# Editing an antibody Fv against a nickel-type superoxide dismutase maturation protease

The target is a nickel-type superoxide dismutase maturation protease from the Terrabacteria group.

Target sequence (residues written without a prefix): MLLWLARRRRRFCVTGNSMQPLLQPGDEVLINPRAYARELPRPGDLVVARHPLRPDVQIIKRVTAVQAEQCTLRGDNPLESTDSRTFGPVPLRYITGKVTRRFGA

Starting Fv (heavy chain H: and light chain L:, each numbered sequentially): VH: QVQLVESGGGLVKPGGSLRLSCAASGFTFSNAWMNWVRQAPGKGLEWVGRIKSKANSYTTDHAAPVKGRFAISRDDSENTLYLQMNSLKTEDTAVYYCTTGIFGDGDGYPPWMDVWGQGTMVTVSS VL: DIQMTQSPSSLSASVGDRVTITCRAGQSVKILLNWYQQKPGKAPKLLIYAASTLQSGVPSRFSGSGSGTDFTLTISSLQREDFATYYCQQDYSGYSFGGGTKVEIK

Predicted starting complex, target first:
């Protein structure tokens, strides 16, 4: 059961303060990497995405707008977030999954 | 290609002032949170302070030993970080590095100090 | 400032030894604890971030563990190139460093 669930969902560990107060450093979330196979992200969705300036690194942010194959990403904690206010809109192909559940520390 | 170059170090008497500069190239400086770190000869690393980007209101934070004496600023149009050091003490003698994680807020990757300059030496002595 | 206490301040070990370095934070830093290696005359090099995540290009003999206030860097089999000083550093509130651990090869 747990191994089967692990094959369908990926774990992501929060490592920063940008999504406070909802998420804290050390929190783990489950992401669904197939959430957007047949539908677009919607404003309000919490997603993990590849960083647009360093795609080998993943970030966790909230979608605030979707337009023209791109999305605007924002942290919930603006003073602690580097997001689309800094690096602009992010191509939808960079979204690696939708956050579906969290396991708090 | 990513490069940080510190300058402005030298010899200064106690009570004096000095301004350090850090010239950045090879990345979008205005997006980055920037740090100063120092290392006294033969001693360990000591974080001095950080300045965030415009998107984060340029907020600054300083280590307790330098609060009120040192000020961090930046000029995004010149890709330059500054450290204004006032009321210098002999214990401020160190090599001063500027550092950055370039992309940094730590969410999913570290805002840690990944890129370092070569440092500039500040000597505070009678 | 969050005080970081690192121990030991120095150690001597032989090639092949397991080396353990500890770091204690004066208050919880969650998992926001990094480890750096510095060789003489060089800038520090990031080894481990977020307590346990190995930086790209760093040999797998390096590992990190811990959360909250107590953290450990382990070198499972010390090599000659591991002769260096190691620093912990928190990035939860400010970015303070530990005092360093000098690792000397016997």
């Amino acid at each position: 059961m747990l191994l089967w669930l692990a094959r369908r969902r990926r774990r992501f560990c929060v490592t920063g303060n940008s999504m406070q107060p909802l998420l804290q450093p050390g929190d783990e979330v489950l992401i669904n990497p197939r959430a957007y196979a047949r539908e677009l992200p919607r404003p309000g969705d919490l997603v993990v995405a590849r960083h647009p300036l360093r795609p080998d690194v993943q970030i966790i942010k909230r979608v605030t707008a979707v337009q023209a194959e791109q999305c605007t990403l924002r942290g919930d904690n603006p003073l602690e977030s580097t997001d689309s206010r800094t690096f602009g809109p992010v191509p939808l192909r960079y979204i690696t999954g939708k956050v579906t559940r969290r396991f708090g520390a | 290609q990513v490069q940080l170059v510190e300058s402005g170090g030298g010899l200064v008497k106690p009570g004096g002032s000095l301004r350090l500069s850090c010239a950045a190239s090879g990345f979008t400086f205005s997006n980055a949170w920037m740090n100063w770190v120092r290392q006294a000869p033969g001693k360990g690393l000591e974080w001095v302070g950080r300045i965030k980007s415009k998107a984060n209101s340029y907020t600054t934070d300083h280590a307790a030993p330098v609060k009120g004496r040192f000020a961090i600023s930046r000029d995004d149009s010149e890709n330059t970080l500054y450290l204004q050091m006032n009321s210098l003490k002999t214990e401020d003698t160190a090599v001063y590095y500027c550092t950055t994680g370039i992309f940094g807020d730590g969410d999913g990757y570290p805002p840690w100090m990944d890129v370092w300059g070569q440092g500039t030496m500040v000597t505070v002595s009678s | 400032d969050i005080q970081m206490t690192q121990s030991p301040s120095s150690l001597s070990a032989s090639v092949g030894d397991r080396v353990t370095i500890t770091c204690r934070a004066g208050q919880s830093v969650k998992i926001l604890l990094n480890w750096y290696q510095q060789k003489p005359g060089k800038a520090p090099k990031l080894l481990i971030y977020a307590a346990s995540t190995l930086q790209s290009g760093v040999p797998s003999r390096f590992s990190g563990s811990g959360s909250g206030t107590d953290f450990t860097l382990t070198i499972s089999s010390l090599q000659r190139e591991d002769f260096a000083t190691y620093y912990c550093q928190q990035d939860y509130s400010g970015y303070s460093f530990g005092g360093g651990t000098k690792v000397e090869i016997k």

Nothing here was measured in a lab: every structure and every edit's effect is a computed prediction.

## Design 1: H:N31H

What happens when H:Asn31 in CDR-H1 becomes histidine?

Result: Predicted affinity increases. The asparagine only rests against the target's Thr86. Histidine keeps that contact, hydrogen bonds to the Thr86 backbone and reaches Phe87, although H:Tyr109 loses touch with Val57. A ring that can both pack and hydrogen bond probably suits this helical patch. The edit joins the parent sequence, the running best on which each new design is built.

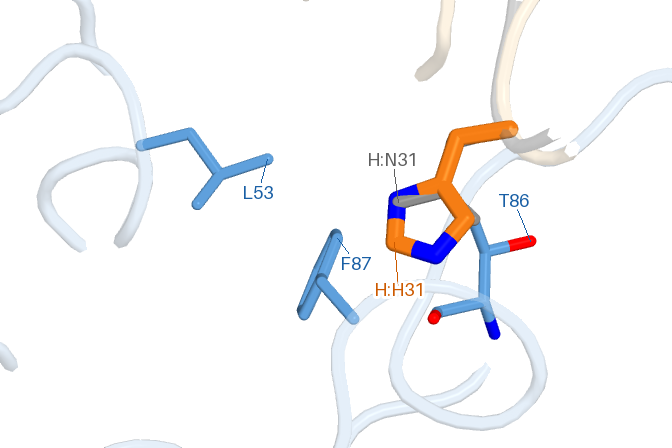
H:N31H near Leu53, Thr86 and Phe87, with the old side chain in gray, the new one in orange and target residues in blue. In every panel, a dashed line is a polar contact in that particular model; only those that persist from model to model count as bonds in the text.

## Design 2: L:A50H

How does histidine fare in place of L:Ala50 in CDR-L2?

Result: The design is predicted to bind far worse. Alanine's methyl group lies against Thr15, whereas the histidine variant cannot be placed reliably on the target. That leaves no new contacts to explain the loss in this parent sequence. Alanine stays.

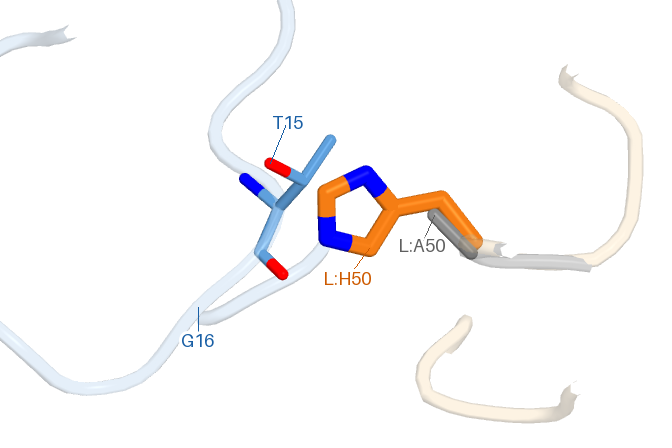
L:A50H near Thr15 and Gly16, with the variant overlaid on the parent's pose.

## Design 3: H:H31D

What if H:His31 in CDR-H1 is exchanged for aspartate?

Result: There is a large predicted loss, and no dependable binding pose emerges. Aspartate lacks the ring that packs against Thr86 and Phe87. Since the similarly sized but neutral asparagine is tolerated here, the negative charge is the likelier problem. Histidine is retained.

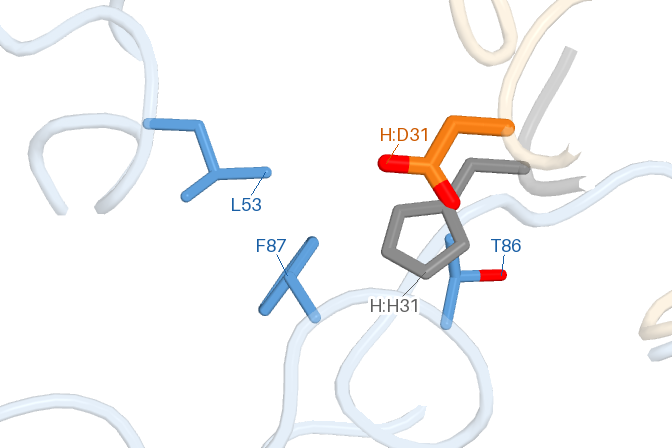
H:H31D beside Leu53, Thr86 and Phe87.

## Design 4: H:G106M + L:Y92Q

What comes of pairing methionine at H:Gly106 in CDR-H3 with glutamine at L:Tyr92 in CDR-L3?

Result: Predicted affinity decreases sharply. In the parent sequence, the glycine backbone hydrogen bonds to Thr15 and the tyrosine just grazes Asn17. The variant has no trustworthy pose. Adding a side chain where the loop backbone meets the target could cause crowding, but this pair cannot show which edit is responsible. Both are dropped.

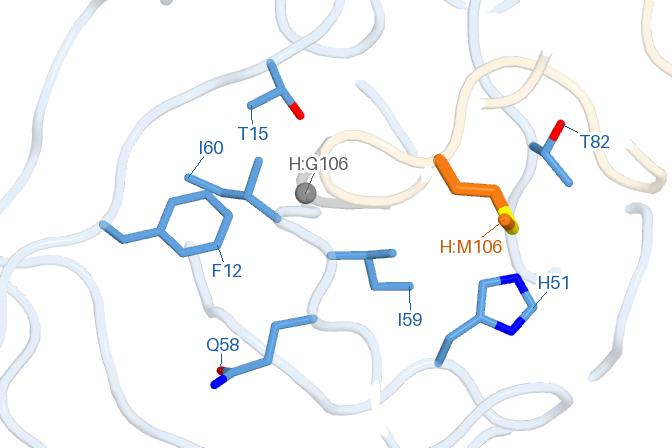
H:G106M overlaid on the parent's pose, among target residues including Phe12, Thr15, Ile59 and Ile60.

## Design 5: L:L32Y

What does tyrosine do in place of L:Leu32 in CDR-L1?

Result: The edit is predicted to diminish binding greatly. Leucine packs against Thr15 and Pro25, and with tyrosine the docking becomes uncertain. A longer, rigid ring with a polar tip may fit poorly between these two target loops. Leucine remains.

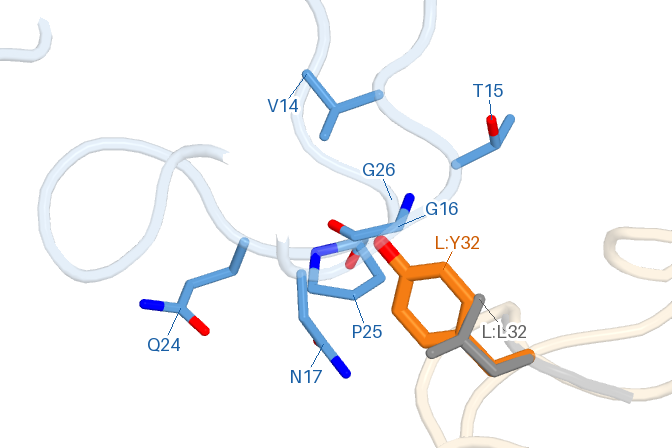
L:L32Y overlaid on the parent's pose, near target residues including Thr15, Gly16, Pro25 and Gly26.

## Design 6: H:A55S + H:S57H

How does the design respond to serine at H:Ala55 and histidine at H:Ser57, both in CDR-H2?

Result: It is predicted to bind worse. H:Ser55 preserves alanine's packing and backbone hydrogen bond with Arg85, and adds a hydrogen bond to Thr86. H:His57 only brushes Leu79, as the serine does. These contacts do not explain the loss, but they show that an extra hydrogen bond need not improve a design. Neither edit is kept.

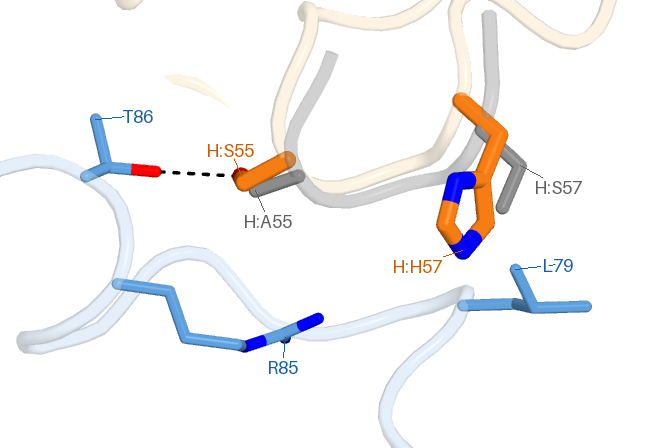
H:A55S + H:S57H with Leu79, Arg85 and Thr86.

## Design 7: L:A50Y

What follows when L:Ala50 in CDR-L2 becomes tyrosine?

Result: Predicted affinity decreases steeply, and the Fv adopts a different pose. Where alanine touches Thr15, tyrosine instead hydrogen bonds to His51 and packs against Arg54, Thr82 and Thr86. These contacts replace the original arrangement, which suggests that this parent sequence cannot accommodate tyrosine beside Thr15. The edit is discarded.

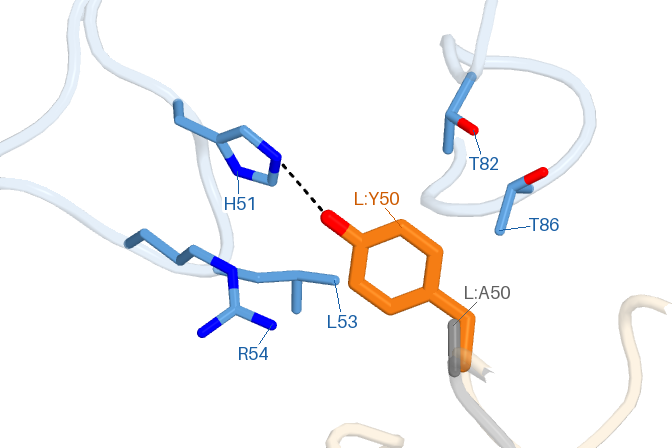
L:A50Y with His51, Leu53, Arg54, Thr82 and Thr86, the parent binder overlaid on the new pose.

## Design 8: H:T59H

What is the effect of histidine at H:Thr59 in CDR-H2?

Result: The edit is predicted to boost binding. Threonine hardly reaches Leu79, while the longer histidine packs against it, plausibly by offering a flat face to the nonpolar side chain. Elsewhere, H:Ala55 loses its backbone hydrogen bond to Arg85 but picks up Thr86, and H:Tyr109 regains Val57. H:T59H is carried forward.

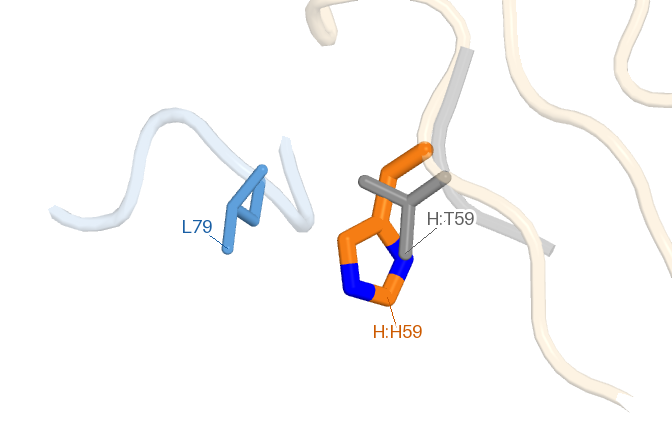
H:T59H next to Leu79.

## Design 9: H:D107E

What happens if H:Asp107 in CDR-H3 is lengthened to glutamate?

Result: Predicted affinity decreases. Glutamate keeps the Gly16 contact and the hydrogen bond to Ser18, and adds packing on Thr15 and Ile60. The H:Ile102 backbone also gains a hydrogen bond to Arg54. However, H:Phe103 loses Leu53 and Arg54, and H:Gly108 loses its backbone bond to Thr15. The charge is unchanged, so the extra methylene probably nudges the loop out of position. Aspartate stays.

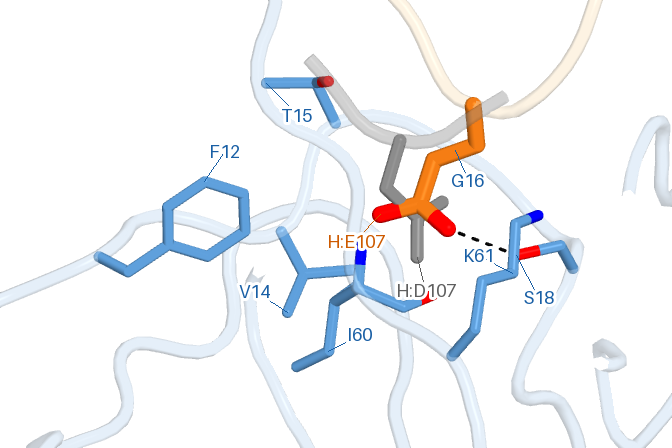
H:D107E among target residues including Thr15, Gly16, Ser18, Ile60 and Lys61.

## Design 10: H:S53I + L:I31V

How do isoleucine at H:Ser53 in CDR-H2 and valine at L:Ile31 in CDR-L1 fare together?

Result: The pair gives a predicted loss. H:Ile53 packs on Thr82 and Thr86, where serine only skims Thr86. The shorter L:Val31 gives up Pro25 and Gly26 and is left with a faint contact to Cys13.

The heavy chain also shifts. H:Asn56 gains packing and a hydrogen bond at Leu79, and the H:Gly101 backbone bonds to Arg54. Meanwhile H:Lys52 loses its bond to the Leu79 backbone, and H:Ala55 leaves Arg85 and Thr86. Either edit could be responsible, and both are set aside.

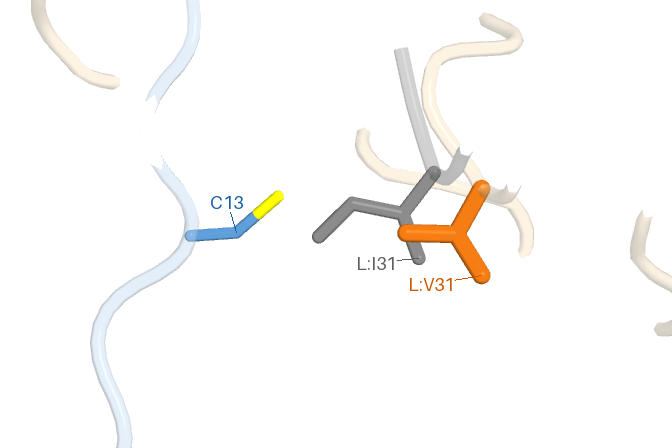
L:I31V near Cys13, with the parent binder overlaid on the new pose.

## Design 11: L:Y92A

What if L:Tyr92 in CDR-L3 is trimmed to alanine?

Result: Predicted affinity is essentially unchanged. In the current parent sequence, tyrosine packs on Pro25 and its backbone hydrogen bonds to Asn17. Alanine keeps only a marginal contact with Asn17, while L:Lys30 gains a hydrogen bond to Gln24. The ring seems dispensable, or the new bond compensates. This also makes H:G106M the stronger suspect in design 4, though glutamine is not tested alone. Tyrosine is retained.

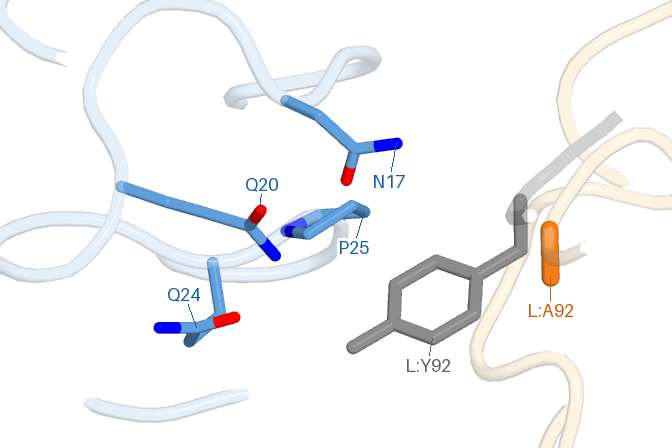
L:Y92A with Asn17, Gln20, Gln24 and Pro25.

## Design 12: H:S53V + H:W112G

What comes of valine at H:Ser53 in CDR-H2 together with glycine at H:Trp112 in CDR-H3?

Result: This design is predicted to bind better. Valine, like serine, makes only glancing contact with Thr86, and neither residue at H:112 touches the target consistently. Elsewhere, H:Asp107 gains a salt bridge to Lys61 and H:Asn56 packs on Leu79, while H:Ala55 loses Thr86. The benefit may be indirect, perhaps through CDR-H3 settling differently without the bulky tryptophan, but neither edit can be credited alone. Both enter the parent sequence.

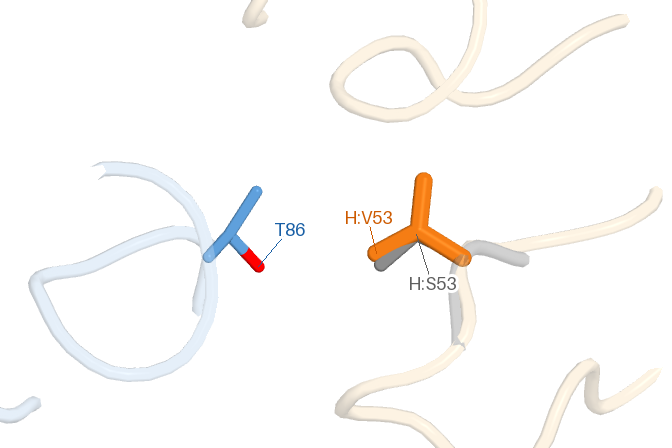
H:S53V beside Thr86.

## Design 13: L:A50H

How does histidine at L:Ala50 fare now that the parent sequence also carries H:T59H + H:S53V + H:W112G?

Result: This time there is a predicted gain. Histidine packs on Thr15 just as alanine does, and the changes appear elsewhere. H:Phe103 trades Leu53 for Val57, the H:Gly104 backbone hydrogen bonds to Thr82, and H:Asp107 bonds to the Ile60 backbone. L:Ile31 loses Gly26, and L:Tyr92 loses its backbone bond to Asn17.

The contrast with design 2 shows that an edit's effect can depend on the rest of the sequence. Removing H:Trp112 might make room for the ring, but that is not isolated. L:A50H is kept.

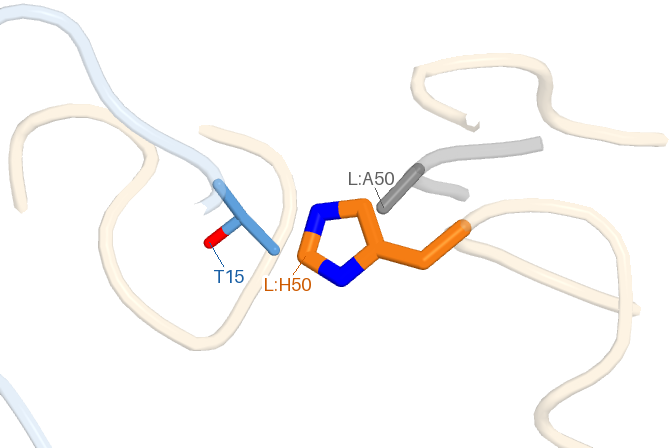
L:A50H next to Thr15.

## Design 14: H:D105N

What happens when H:Asp105 in CDR-H3 becomes its neutral counterpart, asparagine?

Result: Predicted affinity decreases drastically. Aspartate forms a salt bridge with Lys61, packs on Ser81 and Thr82, and hydrogen bonds to the Thr82 backbone. Asparagine retains only a trace of the Thr82 contact. H:His31 and H:Gly104 lose their hydrogen bonds to Thr86 and Thr82, and H:Phe103 leaves Val57, although H:Gly106 gains a backbone bond to Asn17. With side-chain size nearly constant, the charge appears to be what anchors this position. Aspartate remains.

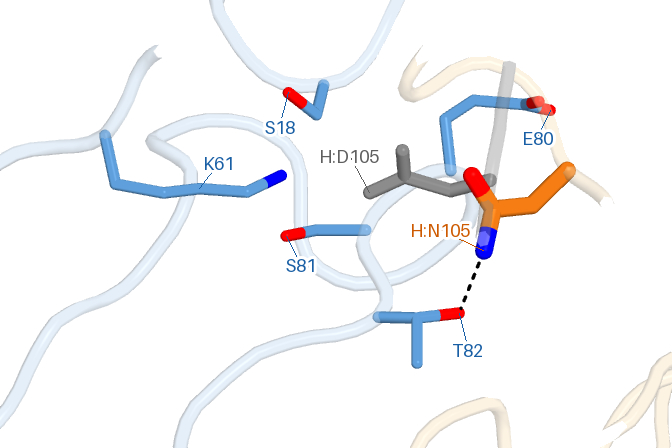
H:D105N with Ser18, Lys61, Glu80, Ser81 and Thr82.

## Design 15: H:G106Q

What does glutamine do in place of H:Gly106 in CDR-H3?

Result: The edit is predicted to diminish binding severely. Glycine contributes one backbone hydrogen bond, to Thr15. Glutamine packs on Phe12, Val14 and Thr15 and hydrogen bonds with Cys13, Thr15 and Lys61, and H:Asp107 gains packing on Gly16. Yet H:Phe103 loses His51 and Val57, and H:Gly104 loses Thr82. Making room for a side chain apparently displaces the loop, which would also fit the methionine in design 4. Glycine stays.

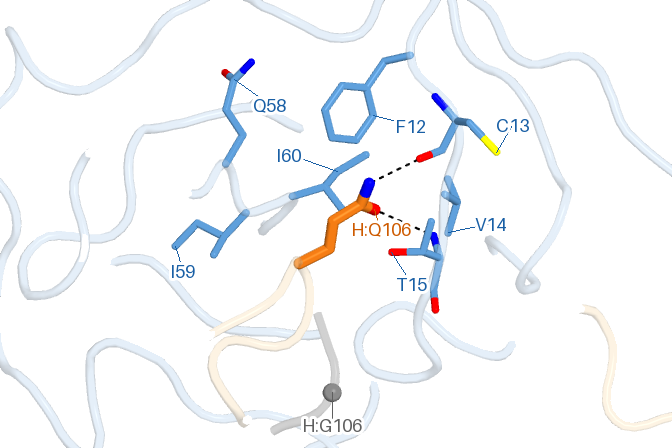
H:G106Q among target residues including Phe12, Cys13, Val14 and Thr15, with the parent binder overlaid on the new pose.

## Design 16: H:D107N

How does asparagine fare at H:Asp107 in CDR-H3?

Result: The predicted loss is large. Aspartate forms a salt bridge with Lys61, packs on Ile59, and hydrogen bonds to Ser18 and the backbones of Gly16 and Ile60. Asparagine instead lies against Phe12, Val14, Thr15 and Ile60, hydrogen bonding to Thr15. H:Phe103 again loses Val57, and H:Gly104 loses Thr82. Taken with design 9, this suggests that the site needs both aspartate's charge and its short reach. The edit is not kept.

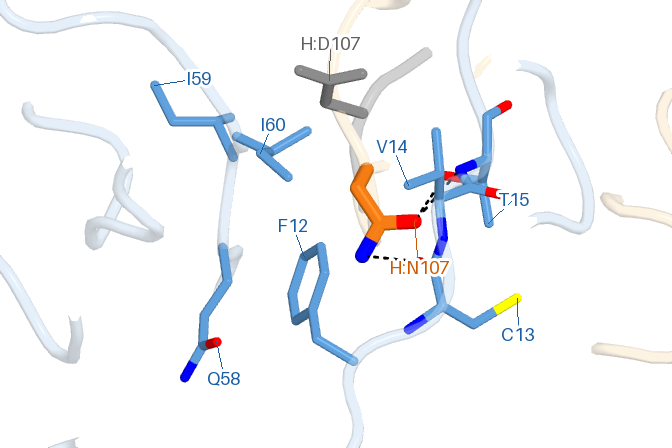
H:D107N among target residues including Phe12, Val14, Thr15, Ile59 and Ile60.

## What does this target want from a binder?

The best sequence overall is design 13, which carries H:N31H + H:S53V + H:T59H + H:W112G + L:A50H. It is predicted to bind far better than the starting Fv, with a confidently modelled interface.

Final Fv: VH: QVQLVESGGGLVKPGGSLRLSCAASGFTFSHAWMNWVRQAPGKGLEWVGRIKVKANSYHTDHAAPVKGRFAISRDDSENTLYLQMNSLKTEDTAVYYCTTGIFGDGDGYPPGMDVWGQGTMVTVSS VL: DIQMTQSPSSLSASVGDRVTITCRAGQSVKILLNWYQQKPGKAPKLLIYHASTLQSGVPSRFSGSGSGTDFTLTISSLQREDFATYYCQQDYSGYSFGGGTKVEIK

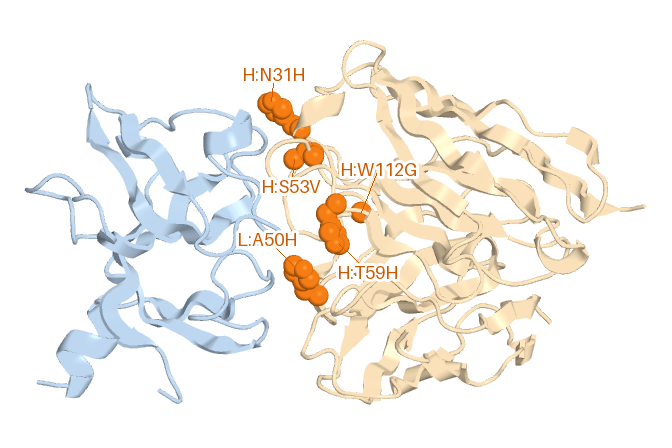
The final complex, with the target in pale blue, the binder in pale orange and side chains that differ from the start as orange spheres.

The predictions favor a CDR-H3 that holds two short acidic side chains, H:Asp105 and H:Asp107, against the target's Lys61, with H:Gly106 between them. Glycines at H:104, H:106 and H:108 let the backbone hydrogen bond to Thr82 and Thr15. The aromatic H:Phe103 and H:Tyr109 cover Arg54 and Val57, and H:Asp114 pairs with Arg54.

Around that core, the predictions favor histidine at H:31 against Thr86 and Phe87, and at H:59 against Leu79. H:Trp33 and H:Lys52 meet Glu80 throughout the comparison of starting and final models, through packing and a salt bridge respectively, though neither is tested by an edit. On the light chain, leucine suits L:32 against Thr15 and Pro25, while the L:Tyr92 ring appears optional. H:Val53 and H:Gly112 are supported only as a pair, and L:His50 only in the later heavy-chain background.

The predictions argue against neutralizing H:Asp105 or H:Asp107, lengthening H:Asp107, adding a long side chain at H:106, placing aspartate at H:31, or putting tyrosine at L:32 or L:50. Extra contacts at an edited residue are a poor guide when they come at the cost of the way CDR-H3 sits on the target.